# Design review: a minibinder against a CBS domain-containing protein

The binder covers a largely helical surface of its target, a CBS domain-containing protein, where a hydrophobic patch lies between two arginine-bearing edges.

Target sequence: MIPVKEVMTRNVITFREDTPVDEIATTLASKRITGAPVIGSDGHVTGIVSEVDVFSKKGKVARDIMSSHVITVSEDTGIDEAARLLIGERIRRVPVIKNGKMVGLLSRSDVLDFFASTRWTCNICGRWERGLEMPERCHSCSSTDIRLERADPGH

Starting binder, 68 residues: MTIEEEIEEIGDDPEDVRALLKRVLKEYPGISRDDAEIIMQLFGEDELDPRERKAAVDFIRNLARRAQ

This is the structural model for those sequences.
């Protein structure tokens, strides 16, 4: 099981509840992101604001336009479980929490990037496959001696 | 037409990229069927944002190279 803390985005752009909508729009554009968490004065996640919210909702500050029902996961949640949560709740991103505070953000692209950059390699025969979880056995030689390799994604 | 030729032809259209991603996941034999299903459902019917589109294109190109 691979926990989300291994794959999540850590340096997350966030807004305060009183961040002006114009500033939100500018930041999303300049940072080339489509949404970000809103953090309350106590450091907890209170919402998520997106480009769609900026363009489709009326308001002066983040609190006025954000989605306030925020689904989160713990940093120890498995990436396969987190992916199923994104699917089931039909959301694009989920804040990752440790001790009540946000420590990262997991997005659909983070899951795909993980899937693309990893290999489950058999230590006996050297064959490999991609997957969100370790296979029970190598499909070529039936060994259970399998390791996770992370290929450089070619950034 | 090869997958490499298809990815070059579809350009930036998010819907075309999403459709190609799903087809590649269905047809590529080196992927666990459970994991292919998760990835296909993850991107569902939603429009891809620019970051998601880039991740999908990179993934498709990576698979096309390794399938050869």
């Amino acid at each position: 099981m691979i926990p989300v803390k291994e794959v999540m985005t850590r340096n997350v752009i966030t807004f305060r509840e009183d961040t002006p909508v114009d500033e939100i729009a500018t930041t999303l554009a300049s940072k080339r992101i489509t949404g970000a968490p809103v953090i309350g004065s106590d450091g907890h996640v209170t919402g998520i604001v997106s480009e769609v919210d900026v363009f489709s909702k009326k308001g002066k500050v983040a609190r006025d336009i954000m989605s306030s029902h925020v689904i989160t996961v713990s940093e120890d949640t498995g990436i396969d479980e987190a992916a199923r949560l994104l699917i089931g709740e039909r959301i694009r991103r989920v804040p990752v929490i440790k001790n009540g505070k946000m420590v990262g953000l997991l997005s659909r692209s983070d899951v795909l990037d993980f899937f693309a950059s990893t290999r489950w390699t058999c230590n006996i025969c050297g064959r490999w496959e991609r997957g969100l979880e370790m296979p029970e056995r190598c499909h070529s030689c039936s060994s259970t001696d399998i390791r996770l390799e992370r290929a450089d994604p070619g950034h | 037409m090869t997958i490499e030729e298809e990815i070059e032809e579809i350009g930036d259209d998010p819907e075309d990229v999403r459709a190609l991603l799903k087809r590649v996941l269905k047809e590529y034999p080196g992927i666990s069927r459970d994991d292919a299903e998760i990835i296909m459902q993850l991107f569902g019917e939603d429009e891809l944002d620019p970051r998601e589109r880039k991740a999908a294109v990179d993934f498709i190109r990576n698979l096309a190279r390794r399938a050869q």

The target's Leu86, Ile87, Val111, Leu112 and Phe115 form the patch, with Arg92 and Arg108 on one side and Arg119, Trp128 and Arg130 on the other. The binder meets them with helices 3 and 4 and nearby loops. All structures here are computed, so every effect on binding is a prediction rather than a measurement.

## D58Y

D58Y leaves predicted binding essentially unchanged. On binder helix 4, Asp58 has no stable partner, whereas tyrosine reaches the target's Ala116 and His155. The added contact brings no clear benefit, and the starting sequence remains the working design.

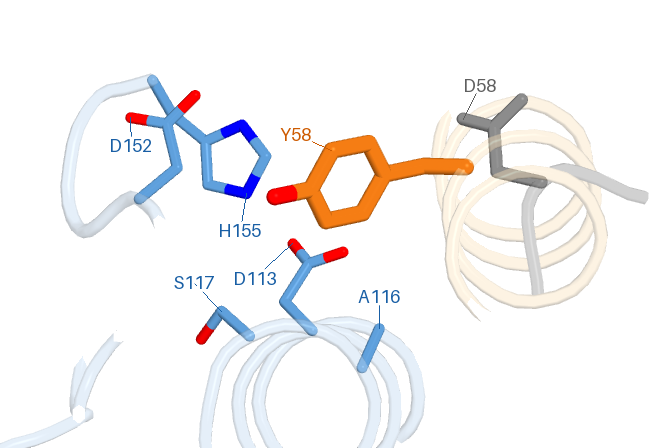
D58Y near target Ala116 and His155, with the old side chain gray, the new one orange and target residues blue. Dashes in these pictures mark polar contacts in a single prediction; the text counts only contacts that most of the models share.

## D46N + L48F + F59R

With D46N + L48F + F59R, predicted affinity is much lower, and the binder cannot be placed reliably. The mutations remove Asp46's charge, which pairs with target Arg108, and replace the Phe59 ring that covers target Leu112, Phe115 and Ala116. Binder Leu48 has no lasting contact to lose. Arginine probably suits the hydrophobic patch poorly, but its effect is not isolated.

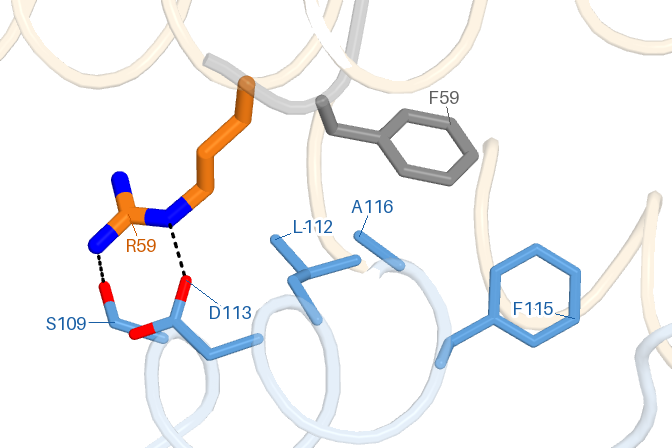
F59R beside target Leu112, Phe115 and Ala116.

## N62Y

N62Y is expected to give a weaker binder. Asn62 on binder helix 4 hydrogen-bonds to target Arg130, while tyrosine only rests against it. The ring may be a poor exchange for that polar interaction.

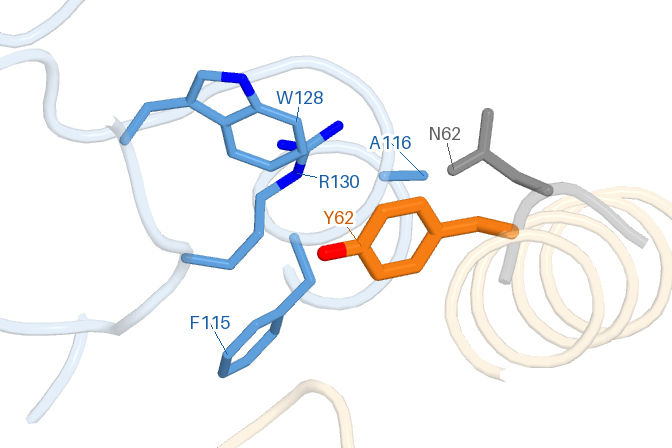
N62Y with target Trp128 and Arg130.

## K22R + D35N + R66D

Predicted binding is improved by K22R + D35N + R66D, which becomes the working design. On binder helix 4, Arg66 sits near the like charges of target Arg119 and Arg130. Aspartate instead forms a salt bridge with Arg130 and still touches target Trp128.

On binder helix 3, Asn35 preserves the hydrogen bond to the backbone of target Leu132, while position 22 stays off the interface. Binder Tyr28 also gains contacts with target Trp128 and Arg130. Charge reversal is a plausible explanation, though the three mutations are not separated.

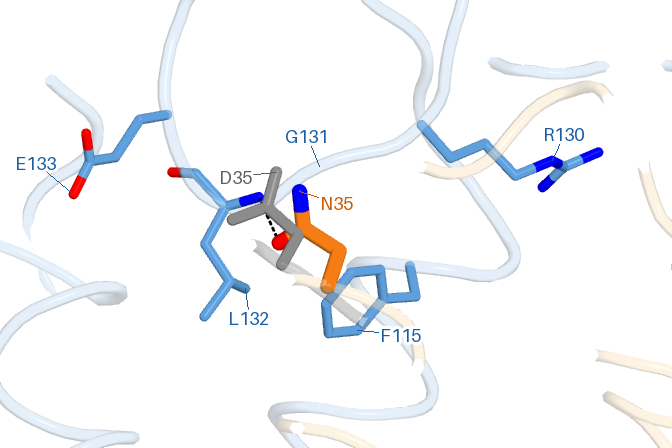
D35N beside target Phe115, Gly131 and Leu132.

## N62K

N62K gives higher predicted affinity and is carried forward. In the working design, Asn62 only grazes target Ala116, whereas lysine lies along target Arg130. Its longer chain may add useful packing, but it also brings like charges together, so the contacts do not fully explain the gain.

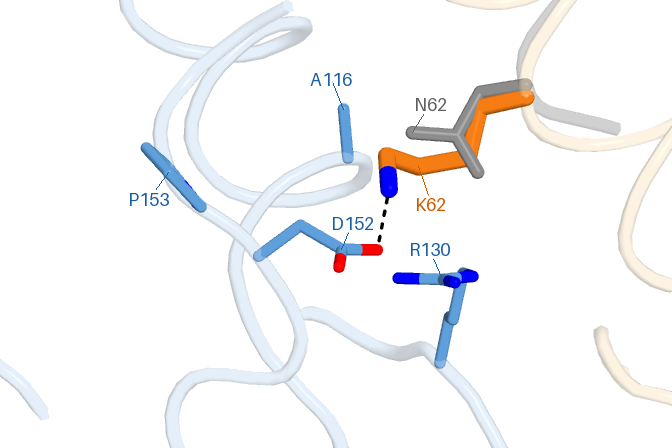
N62K near target Ala116 and Arg130.

## D16L + D58Y

The D16L + D58Y variant is expected to be a stronger binder, and both mutations are kept. Tyr58 meets target Ala116, where aspartate has no stable contact, and position 16 on helix 2 remains off the interface. Elsewhere, binder Asp49 gains a salt bridge with target Arg92, and binder Arg51 reaches target Ile33. Because D58Y alone makes little difference to the starting design, the gain may depend on D16L or on the mutations adopted since.

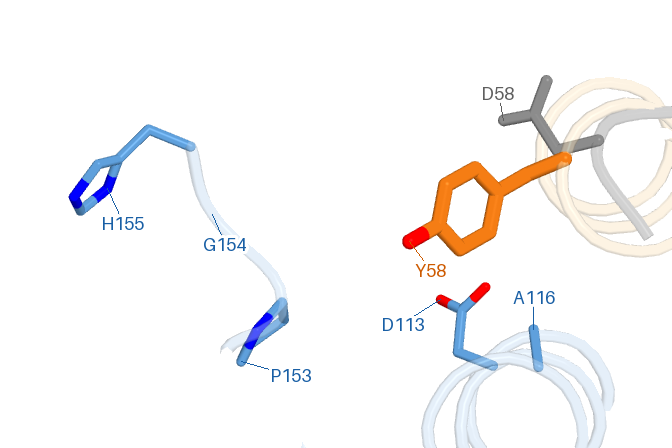
D58Y with target Asp113, Ala116 and His155.

## D46E + E47L + E52V

Predicted binding is reduced with D46E + E47L + E52V. Binder Asp46 and Glu52 each pair with both Arg92 and Arg108 of the target. In the variant, Glu46 holds only Arg92, Val52 has no stable partner, and position 47 loses its backbone hydrogen bond to Arg92. The binder also shifts, suggesting that this charged network helps position it.

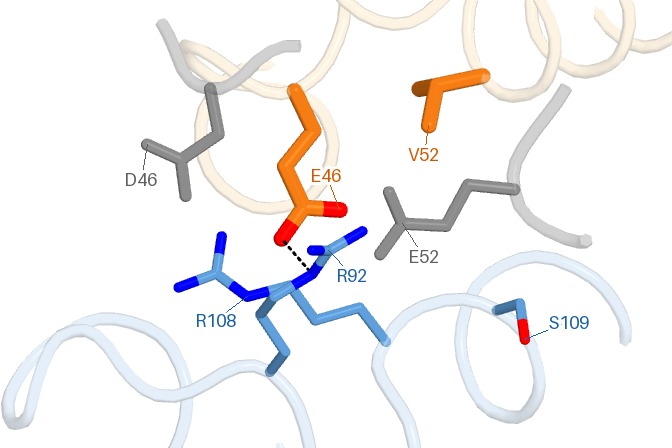
D46E and E52V near target Arg92 and Arg108.

## I39T + E47G

I39T + E47G makes predicted affinity much lower. Ile39 on binder helix 3 sits against target Leu112 and Phe115, which the smaller, polar threonine hardly reaches. Gly47 keeps the backbone hydrogen bond to target Arg92, but binder Asp46 and Asp49 lose their salt bridges to it. Poorer packing, a more flexible loop or both could be responsible.

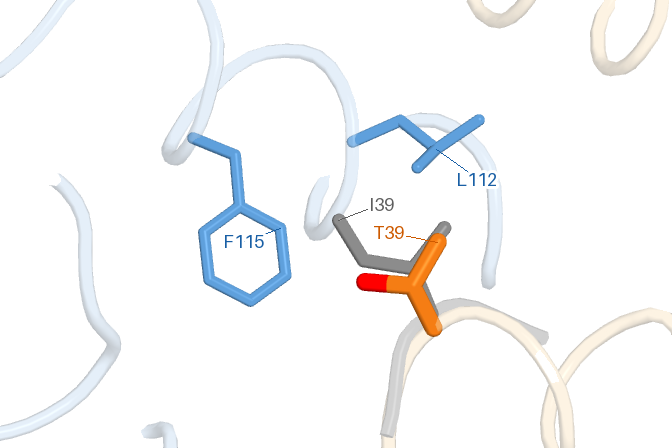
I39T opposite target Leu112 and Phe115.

## L42A

L42A sharply reduces predicted binding. Leu42 on binder helix 3 nestles among target Leu86, Ile87, Arg108 and Val111. Alanine retains only the Ile87 contact and the backbone hydrogen bond to Arg108. This single mutation suggests that filling the hydrophobic site matters greatly.

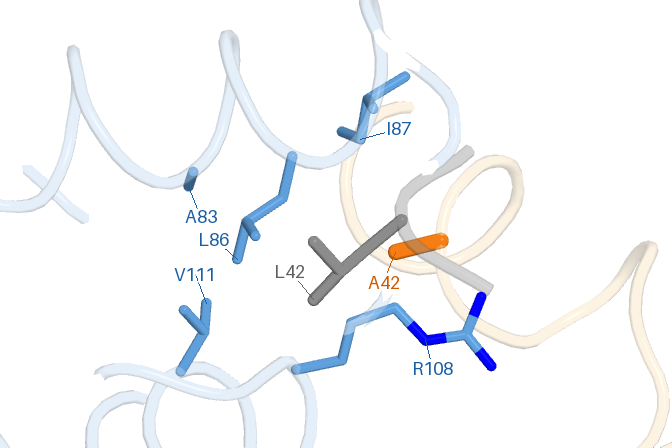
L42A among target Leu86, Ile87, Arg108 and Val111.

## D49S

Predicted affinity is about the same with D49S, which is not adopted. Asp49 in the binder's loop touches target Thr34 and pairs with target Arg92, while serine merely brushes both. That salt bridge appears dispensable, perhaps because binder Asp46 and Glu52 engage the same arginine.

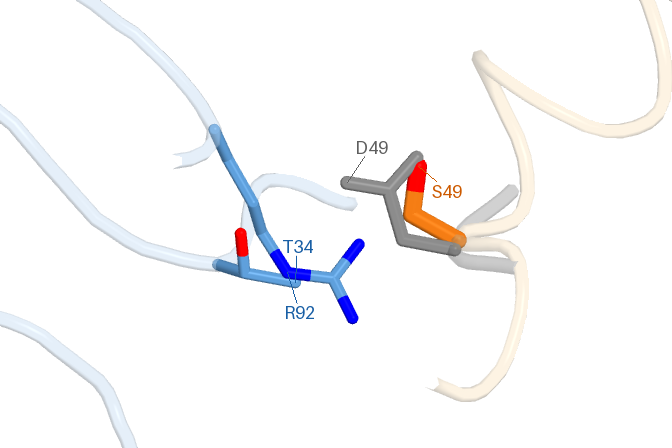
D49S beside target Thr34 and Arg92.

## G30H + K62L

G30H + K62L leaves predicted binding roughly unchanged. In the binder's loop, His30 keeps glycine's backbone hydrogen bond with target Arg130, and it both touches target Trp128 and bonds to its backbone. Leu62 retains lysine's contact with target Ala116 and adds Arg130. Losses elsewhere, including binder Leu42's packing against target Arg108, may offset these additions. Neither mutation is kept.

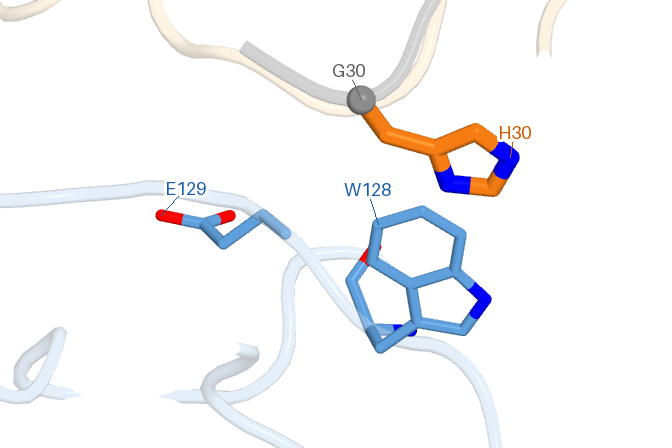
G30H next to target Trp128 and Glu129.

## E52I

E52I is expected to produce a much weaker binder. Glu52 on helix 4 trades its salt bridges with target Arg92 and Arg108 for nonpolar contact with target Arg108, Ser109 and Leu112. Farther away, binder Asn35 loses its hydrogen bond to target Leu132. Packing apparently cannot replace charge pairing here.

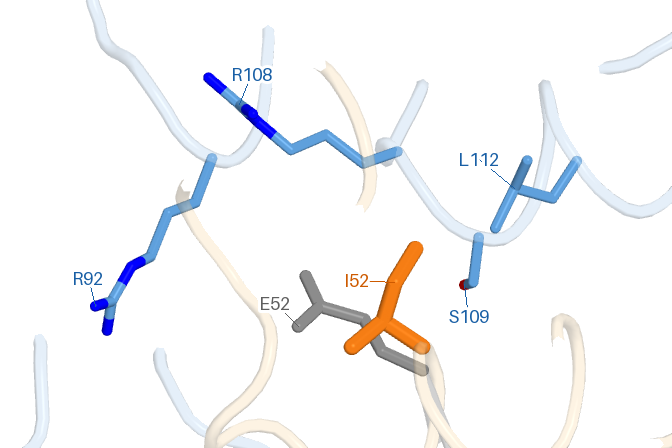
E52I with target Arg92, Arg108, Ser109 and Leu112.

## L42E + F43Y + E47I

For L42E + F43Y + E47I, predicted binding is greatly reduced, and no dependable bound arrangement emerges. The variant puts a charge at the binder's hydrophobic position 42 and adds a hydroxyl to Phe43, which lies against target Arg108 and Leu112. It also replaces Glu47, whose backbone bonds to target Arg92. Given L42A, losing the leucine is a likely contributor.

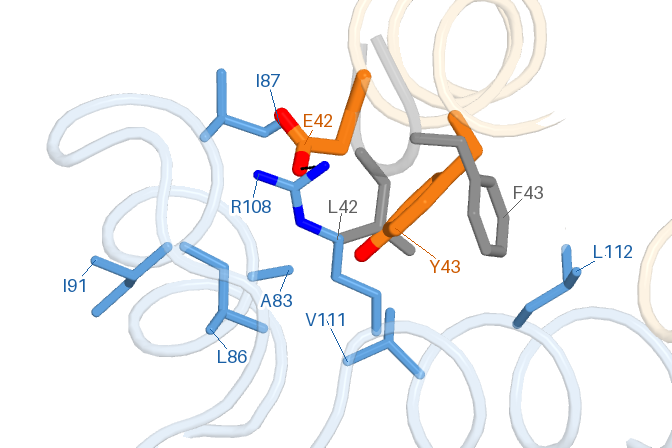
L42E and F43Y near target Leu86, Ile87, Arg108 and Leu112.

## I31T + Q41I + F59Y

Predicted affinity is far lower for I31T + Q41I + F59Y, and the binder's placement is again uncertain. In the working design, Ile31 and Phe59 both touch target Phe115, and Gln41 touches target Ile87. Adding hydroxyl groups around Phe115 may be costly, but no single mutation can be blamed.

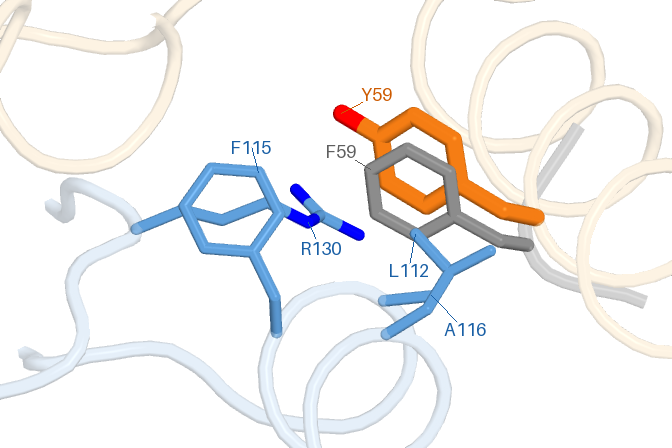
F59Y beside target Leu112, Phe115 and Ala116.

## D34E

With D34E, predicted binding is effectively unchanged, and the working design stands. Neither acid at this position on binder helix 3 makes lasting contact with the target, which fits the outcome.

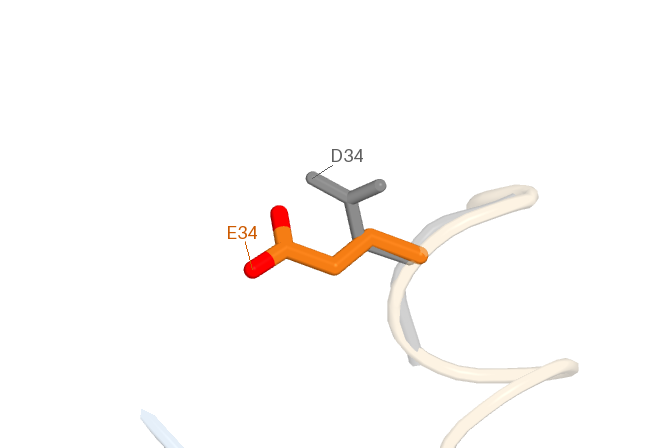
D34E, with no target residue near enough to draw.

## K62W + D66F

The K62W + D66F variant is expected to be a far weaker binder. Phe66 still meets target Trp128 but gives up the salt bridges that Asp66 now makes with target Arg119 and Arg130. Trp62 scarcely reaches target Ala116, against which lysine rests. Lost charge pairing is a likely cause, although the bulky tryptophan may contribute.

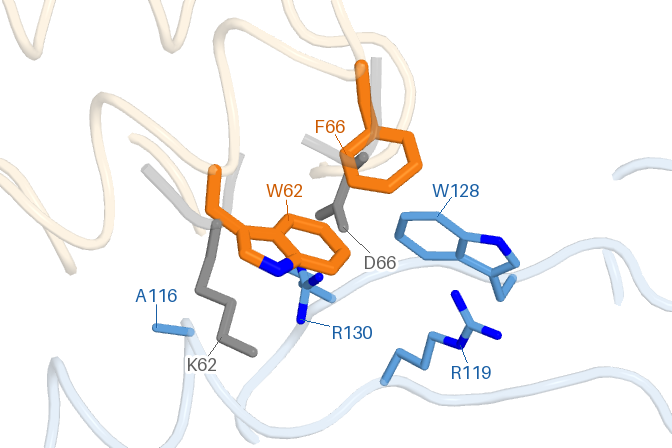
K62W and D66F near target Ala116, Arg119, Trp128 and Arg130.

## E52Y

E52Y leads to much lower predicted affinity. Tyrosine loses Glu52's salt bridges with target Arg92 and Arg108 and finds no stable replacement. As with E52I, binder Asn35 also loses its bond to target Leu132, suggesting that the glutamate helps seat the wider interface.

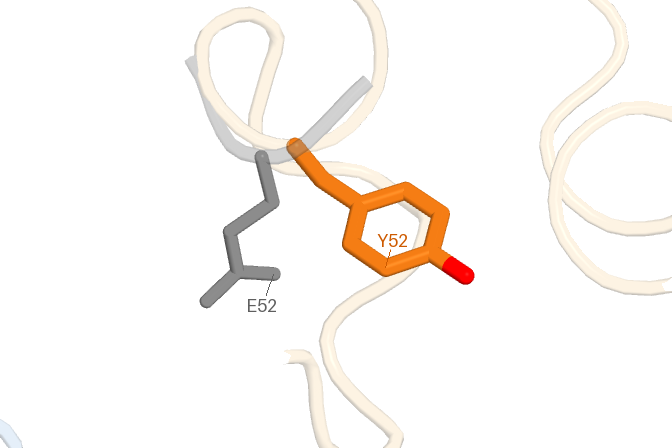
E52Y, with the old binder overlaid on the new pose and no target residue near enough to draw.

## What the target wants from a binder

The best design carries D16L + K22R + D35N + D58Y + N62K + R66D. Its predicted binding is greatly improved over the start, and its interface is modeled with confidence.

Final sequence: MTIEEEIEEIGDDPELVRALLRRVLKEYPGISRDNAEIIMQLFGEDELDPRERKAAVYFIRKLARDAQ

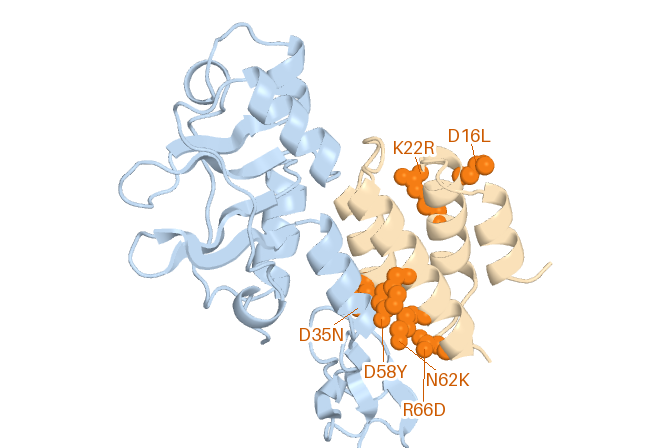
The final complex, with the target pale blue, the binder pale orange and side chains that differ from the start as orange spheres.

The predictions favor a hydrophobic center flanked by acids. Binder Leu42 has the clearest support in the center, filling the site around target Leu86, Ile87 and Val111. Binder Ile31, Ile39, Phe43 and Phe59 cover the target's Leu112 and Phe115 region and appear best left large and nonpolar, though that evidence comes from combined mutations.

At one edge, the predictions favor binder Glu52, probably helped by Asp46, facing target Arg92 and Arg108. At the other, they favor designs with Asp66 facing target Arg119 and Arg130, along with lysine at binder position 62. Binder positions 34 and 49 tolerate the modest changes tried.

The models argue against shrinking the central side chains or making them polar, replacing Glu52 with a hydrophobic residue, or placing a bulky aromatic at position 62. Extra contact at the rim does not by itself ensure higher predicted affinity.